# Designing a minibinder for a CheX-like domain

A phenylalanine sits on a helix near a cluster of acidic side chains at this site on the target, a chemotaxis phosphatase CheX-like domain-containing protein from Pseudonocardiaceae. All structures and outcomes here are model predictions, and none comes from an experiment.

Target: MTNDVSTAVEVDLDMIAEQVWSAFLNGGEEETVFADTDSGAGVELAASVAMVGAYEGHLVVSCSHKASRDVASVLFAMEPDEVTPDDVGDALGELANVLGGNVKSVLPSPSQLSLPRVSATAHERWPGTVEVCRTVVRWRDEPYVVTLLSGGPGGSHNAQEA

Starting binder: MLTIELRVKDPSGRTYLVRIELFPYKEELGLVRVRVKLYKIDEYGELEYYGSRIIIVLESEAVEAAIEVALDIAEIAEAEQ

The 81-residue binder lays its strands against that phenylalanine, target F76, and the target's acidic D87, D90 and E94. Its helix meets the target loop at S114 and L115. Each round mutates the running best, initially the starting design.

## E78A

What follows from trimming a glutamate on the binder's helix to alanine?

Predicted affinity holds about level, and the mutation is not kept. Neither side chain has a lasting contact with the target, which probably explains the indifference.

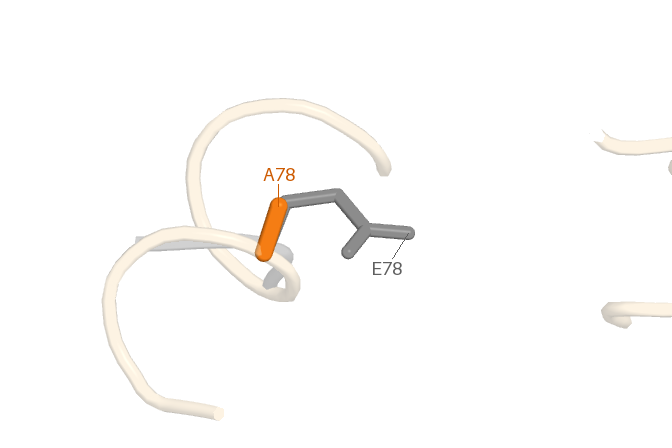
E78A, with the old side chain gray and the new one orange; target residues, blue in close-ups, are too distant to appear. In every panel, a dashed line is a polar contact in that particular model; the text counts only contacts that most of the models share.

## R53Y

Can tyrosine stand in for arginine on the binder's fourth strand?

The variant is a far poorer predicted binder and is dropped. Binder R53 lies against target E94 and N97, whereas the mutant cannot be placed reliably. A flexible, positive side chain may suit this acidic neighbourhood better than a rigid ring.

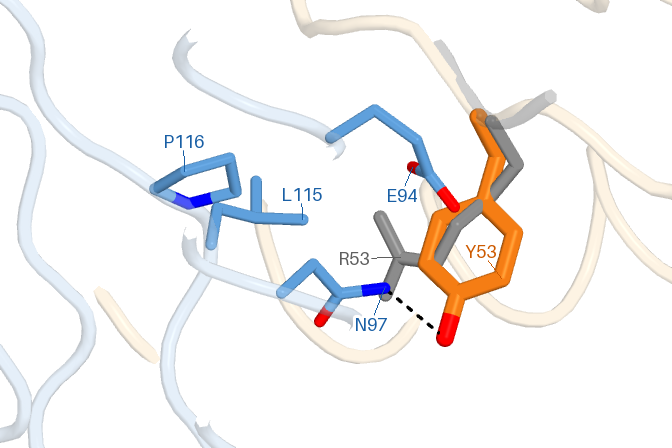
R53Y with target E94, N97, L115 and P116.

## K26A/R35V

What if a binder loop lysine becomes alanine and a third-strand arginine becomes valine?

Predicted affinity falls sharply, so the starting design stays. Binder K26 hydrogen-bonds to the backbone of target G27, while binder R35 rests on target F76 and forms salt bridges with D87 and D90. The variant finds no convincing placement. Lost charge pairing is a plausible cause, though either mutation could be responsible.

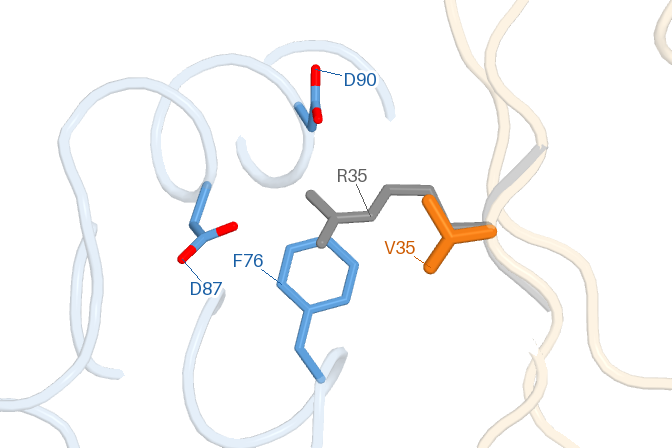
R35V, overlaid on the earlier design's pose, with target F76, D87 and D90.

## F23Y/I76Q

How does the binder fare with tyrosine on its second strand and glutamine on its helix?

The modelled interaction is about as strong as before, and neither mutation is kept. Binder Y23 covers target F76 as phenylalanine does. Binder Q76 still touches target L115 and adds hydrogen bonds to the backbone of L113 and S114, but binder I54 loses its backbone hydrogen bond to target E94. Gains and losses may cancel.

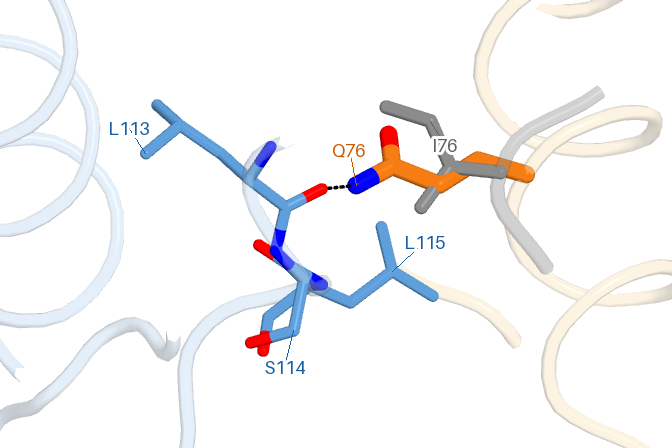
I76Q with target L113, S114 and L115.

## Y49K

What does lysine do in place of tyrosine on the binder's fourth strand?

Predicted affinity rises, and Y49K enters the running best. The tyrosine's hydrogen bond to target D90 gives way to salt bridges with D86 and D90, and binder K37 also pairs with target D86. Matching the acidic patch with positive charge appears to outweigh losing the backbone hydrogen bond between binder I54 and target E94.

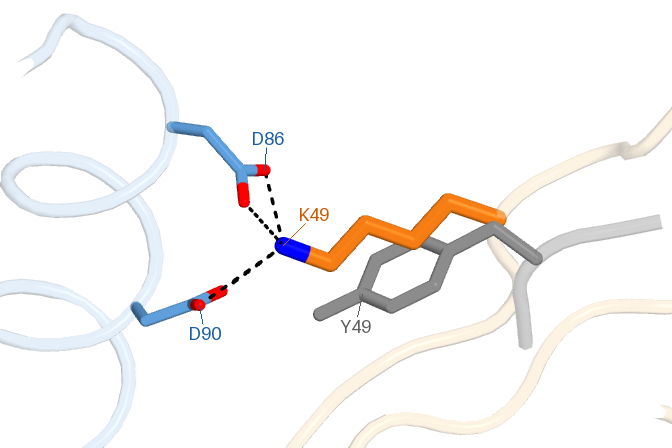
Y49K with target D86 and D90.

## Y39L/E80L

How do leucines on the binder's third strand and at its helix end affect the design?

It is less likely to bind, by the model, and both are discarded. Binder position 39 has no persistent target contact either way. Binder L80 still meets target S114 but cannot make the glutamate's hydrogen bond to the L115 backbone. That loss may matter, although an effect of Y39L cannot be excluded.

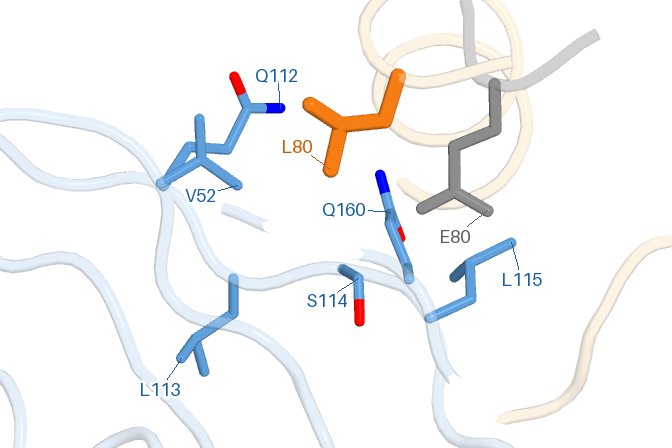
E80L with target residues including L113, S114 and L115.

## R35Y/K37R

What comes of putting tyrosine and arginine side by side on the binder's third strand?

The modelled interaction gets weaker, leaving the running best unchanged. Binder Y35 touches target F76 and hydrogen-bonds to D90, but the salt bridges to D87 and D90 vanish. Binder R37 only grazes target D90, giving up the lysine's bridge to D86. Poorer charge pairing is the likely cost, with neither mutation isolated.

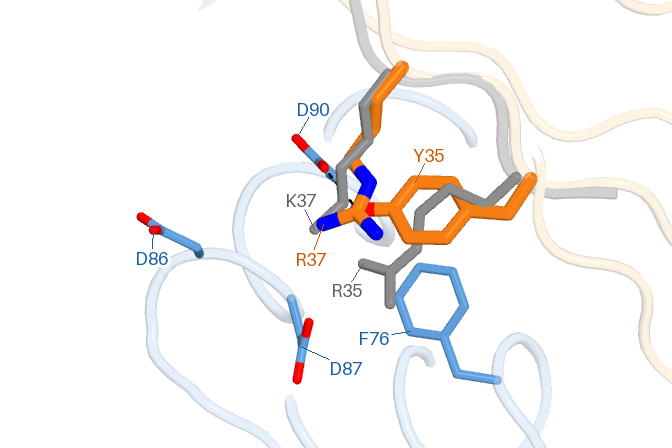
R35Y/K37R with target F76, D86, D87 and D90.

## R53G/A77I

What happens with glycine on the binder's fourth strand and isoleucine on its helix?

Predicted affinity drops steeply, and the pair is set aside. Binder G53 loses the arginine's contact with target N97 and scarcely reaches E94. Binder I77 meets target L115 more fully than alanine does, but binder E80 loses its hydrogen bond there. Glycine may loosen the strand, or the bulkier isoleucine may shift the helix.

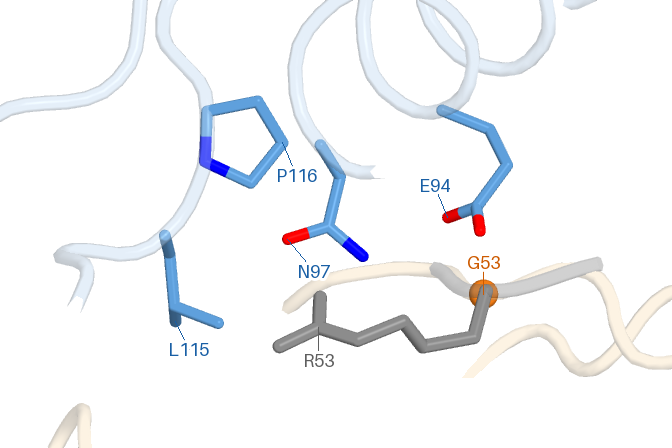
R53G with target E94, N97, L115 and P116.

## F23A

How does the model respond to alanine replacing phenylalanine on the binder's second strand?

It rates the variant much less likely to bind, so phenylalanine stays. Binder F23 sits against target F76, while alanine holds no stable contact. New contacts elsewhere, including a salt bridge from binder R35 to target D86, do not compensate, suggesting that the ring's packing is important.

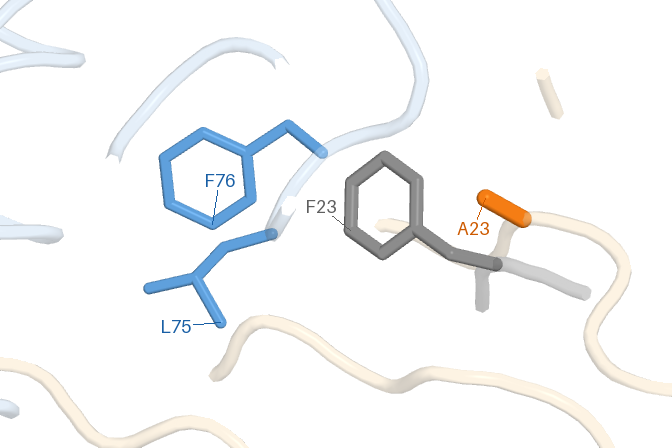
F23A with target L75 and F76.

## E59L

What is the effect of exchanging this glutamate on the binder's helix for leucine?

Predicted affinity hardly moves, and the running best stands. Neither residue engages the target consistently. Binder I73 loses contact with target L115, at no evident cost.

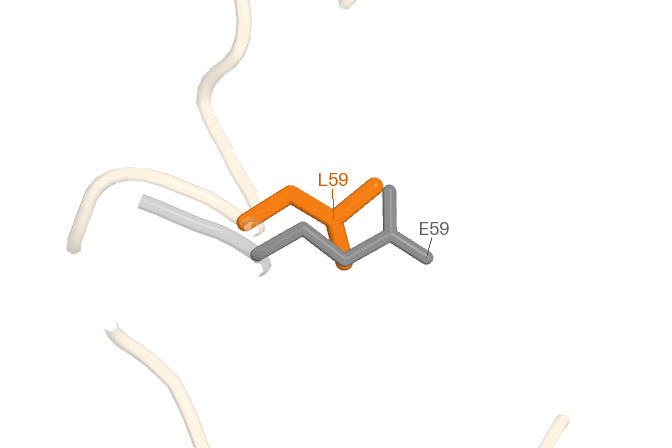
E59L, with no target residue near enough to draw.

## F23K

Can lysine take the place of the phenylalanine on the binder's second strand?

The result is a poorer predicted binder and is not carried forward. Binder K23 hydrogen-bonds to the backbone of target F76 and A77 instead of packing against F76, and binder R33 loses its hydrogen bond to the target's F24 backbone. Polar contacts seem an incomplete substitute for an aromatic face.

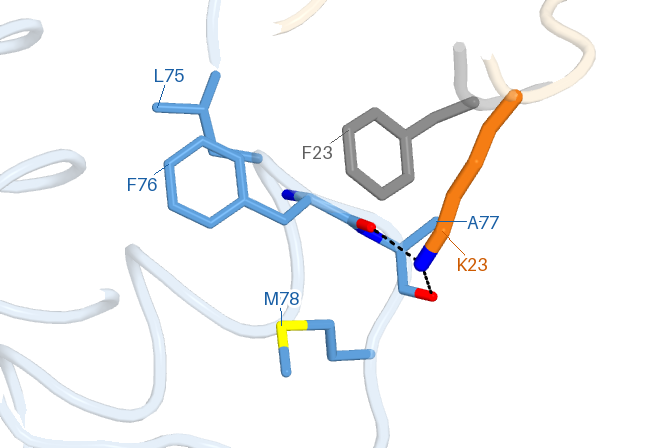
F23K with target L75, F76, A77 and M78.

## F23Y/I73V

What if tyrosine on the binder's second strand comes with valine on its helix?

The modelled interaction gets stronger, and both mutations join Y49K in the running best. Binder Y23 keeps the contact with target F76, and binder V73 the one with target L115. Binder R35 adds a salt bridge to target D86 and packing against D87. A subtle reseating may help, but the mutated residues' own contacts do not explain the gain, and neither can take sole credit.

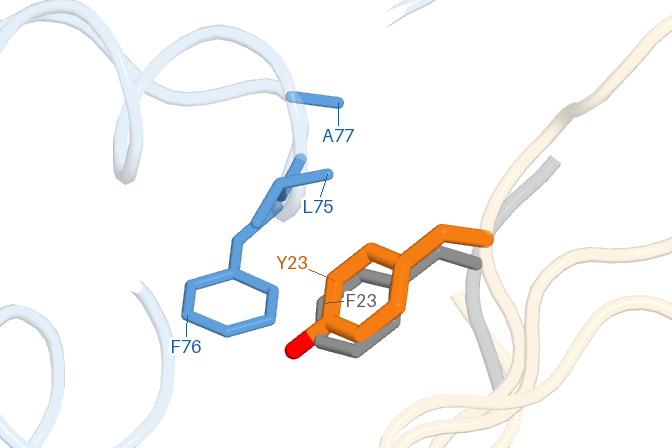
F23Y with target L75, F76 and A77.

## Y23V/R53L

How do valine on the binder's second strand and leucine on its fourth perform together?

Predicted affinity falls a long way, and neither is retained. Binder V23 still touches target F76 and also reaches A77. Binder L53, like the arginine, only brushes target E94 and N97, and faint contacts with L115 and P116 disappear. These differences hardly explain so large a loss, though both positions are also sensitive to single mutations.

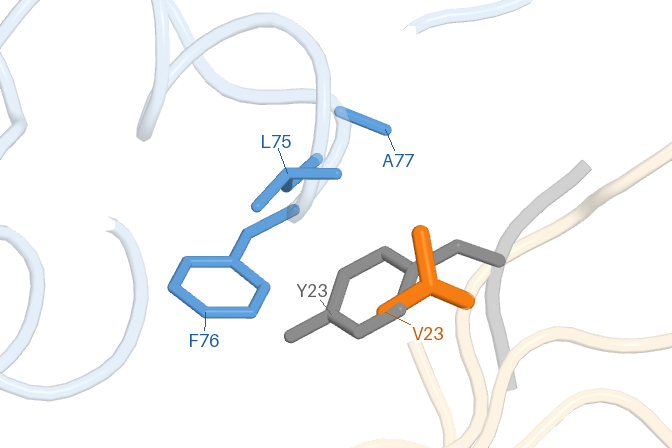
Y23V with target L75, F76 and A77.

## Y23E/E80Y

What results when the binder's second-strand tyrosine and helix-end glutamate trade places?

By the model, this design is far less likely to bind, and it is dropped. In the running best, binder Y23 meets target F76 and binder E80 hydrogen-bonds to the target's L115 backbone. The variant has no dependable docked arrangement. Losing either interaction, or bringing negative charge near the acidic patch, could contribute.

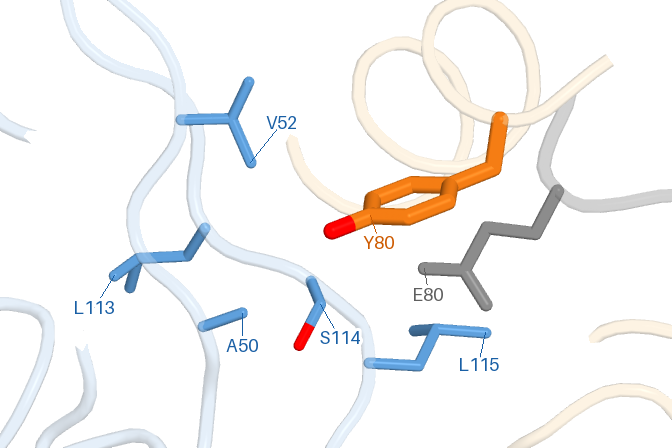
E80Y with target A50, V52, L113, S114 and L115.

## I54M

How does methionine compare with isoleucine on the binder's fourth strand?

It makes a poorer predicted binder, so isoleucine remains. Binder M54 keeps the contacts with target F76 and E94, including the backbone hydrogen bond, but touches target L75 instead of F24. Branched isoleucine may fit this hydrophobic spot and support the strand better than flexible methionine.

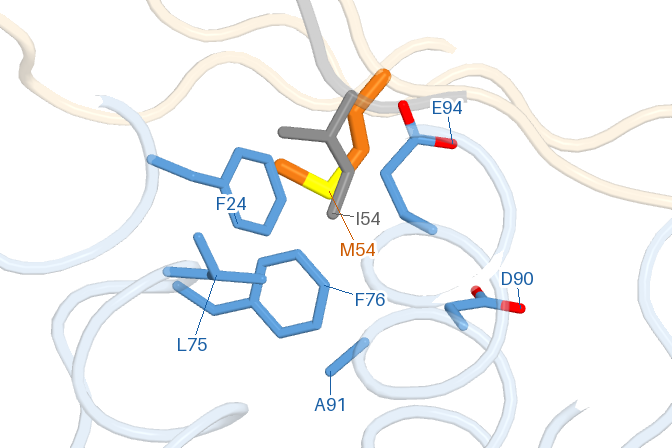
I54M with target residues including F24, L75, F76 and E94.

## Y49K/F23Y/I73V

The best design overall carries these mutations and is a far better predicted binder than the start, with a confidently modelled interface.

Final binder: MLTIELRVKDPSGRTYLVRIELYPYKEELGLVRVRVKLYKIDEYGELEKYGSRIIIVLESEAVEAAIEVALDVAEIAEAEQ

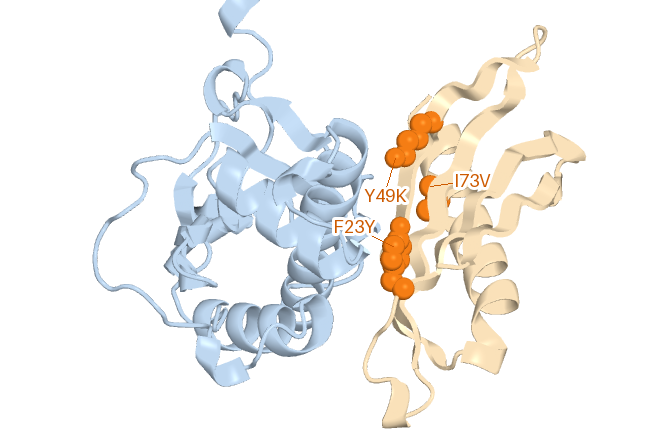
The final complex, with the target pale blue, the binder pale orange and the side chains changed by F23Y, Y49K and I73V as orange spheres.

What does this target want from a binder? Around target F76, the predictions favor an aromatic ring at binder position 23 and isoleucine at 54. Alanine or lysine at 23 and methionine at 54 each lower predicted affinity.

Opposite target D86, D87 and D90, they favor positive side chains: binder R35, K37 and K49, with the clearest evidence for K49. They also favor keeping binder R53 despite its modest contacts, since every variant replacing it fares much worse, although only tyrosine is tested alone.

At target L115, the preferred design offers aliphatic side chains at binder positions 73 and 76, plus a hydrogen bond from E80 to the target backbone, though evidence here comes only from paired mutations. Mutations at binder positions 59 and 78, which lack lasting target contacts, change little. Above all, the predictions argue against removing the ring beside target F76 or stripping positive charge from the strands facing the acidic patch.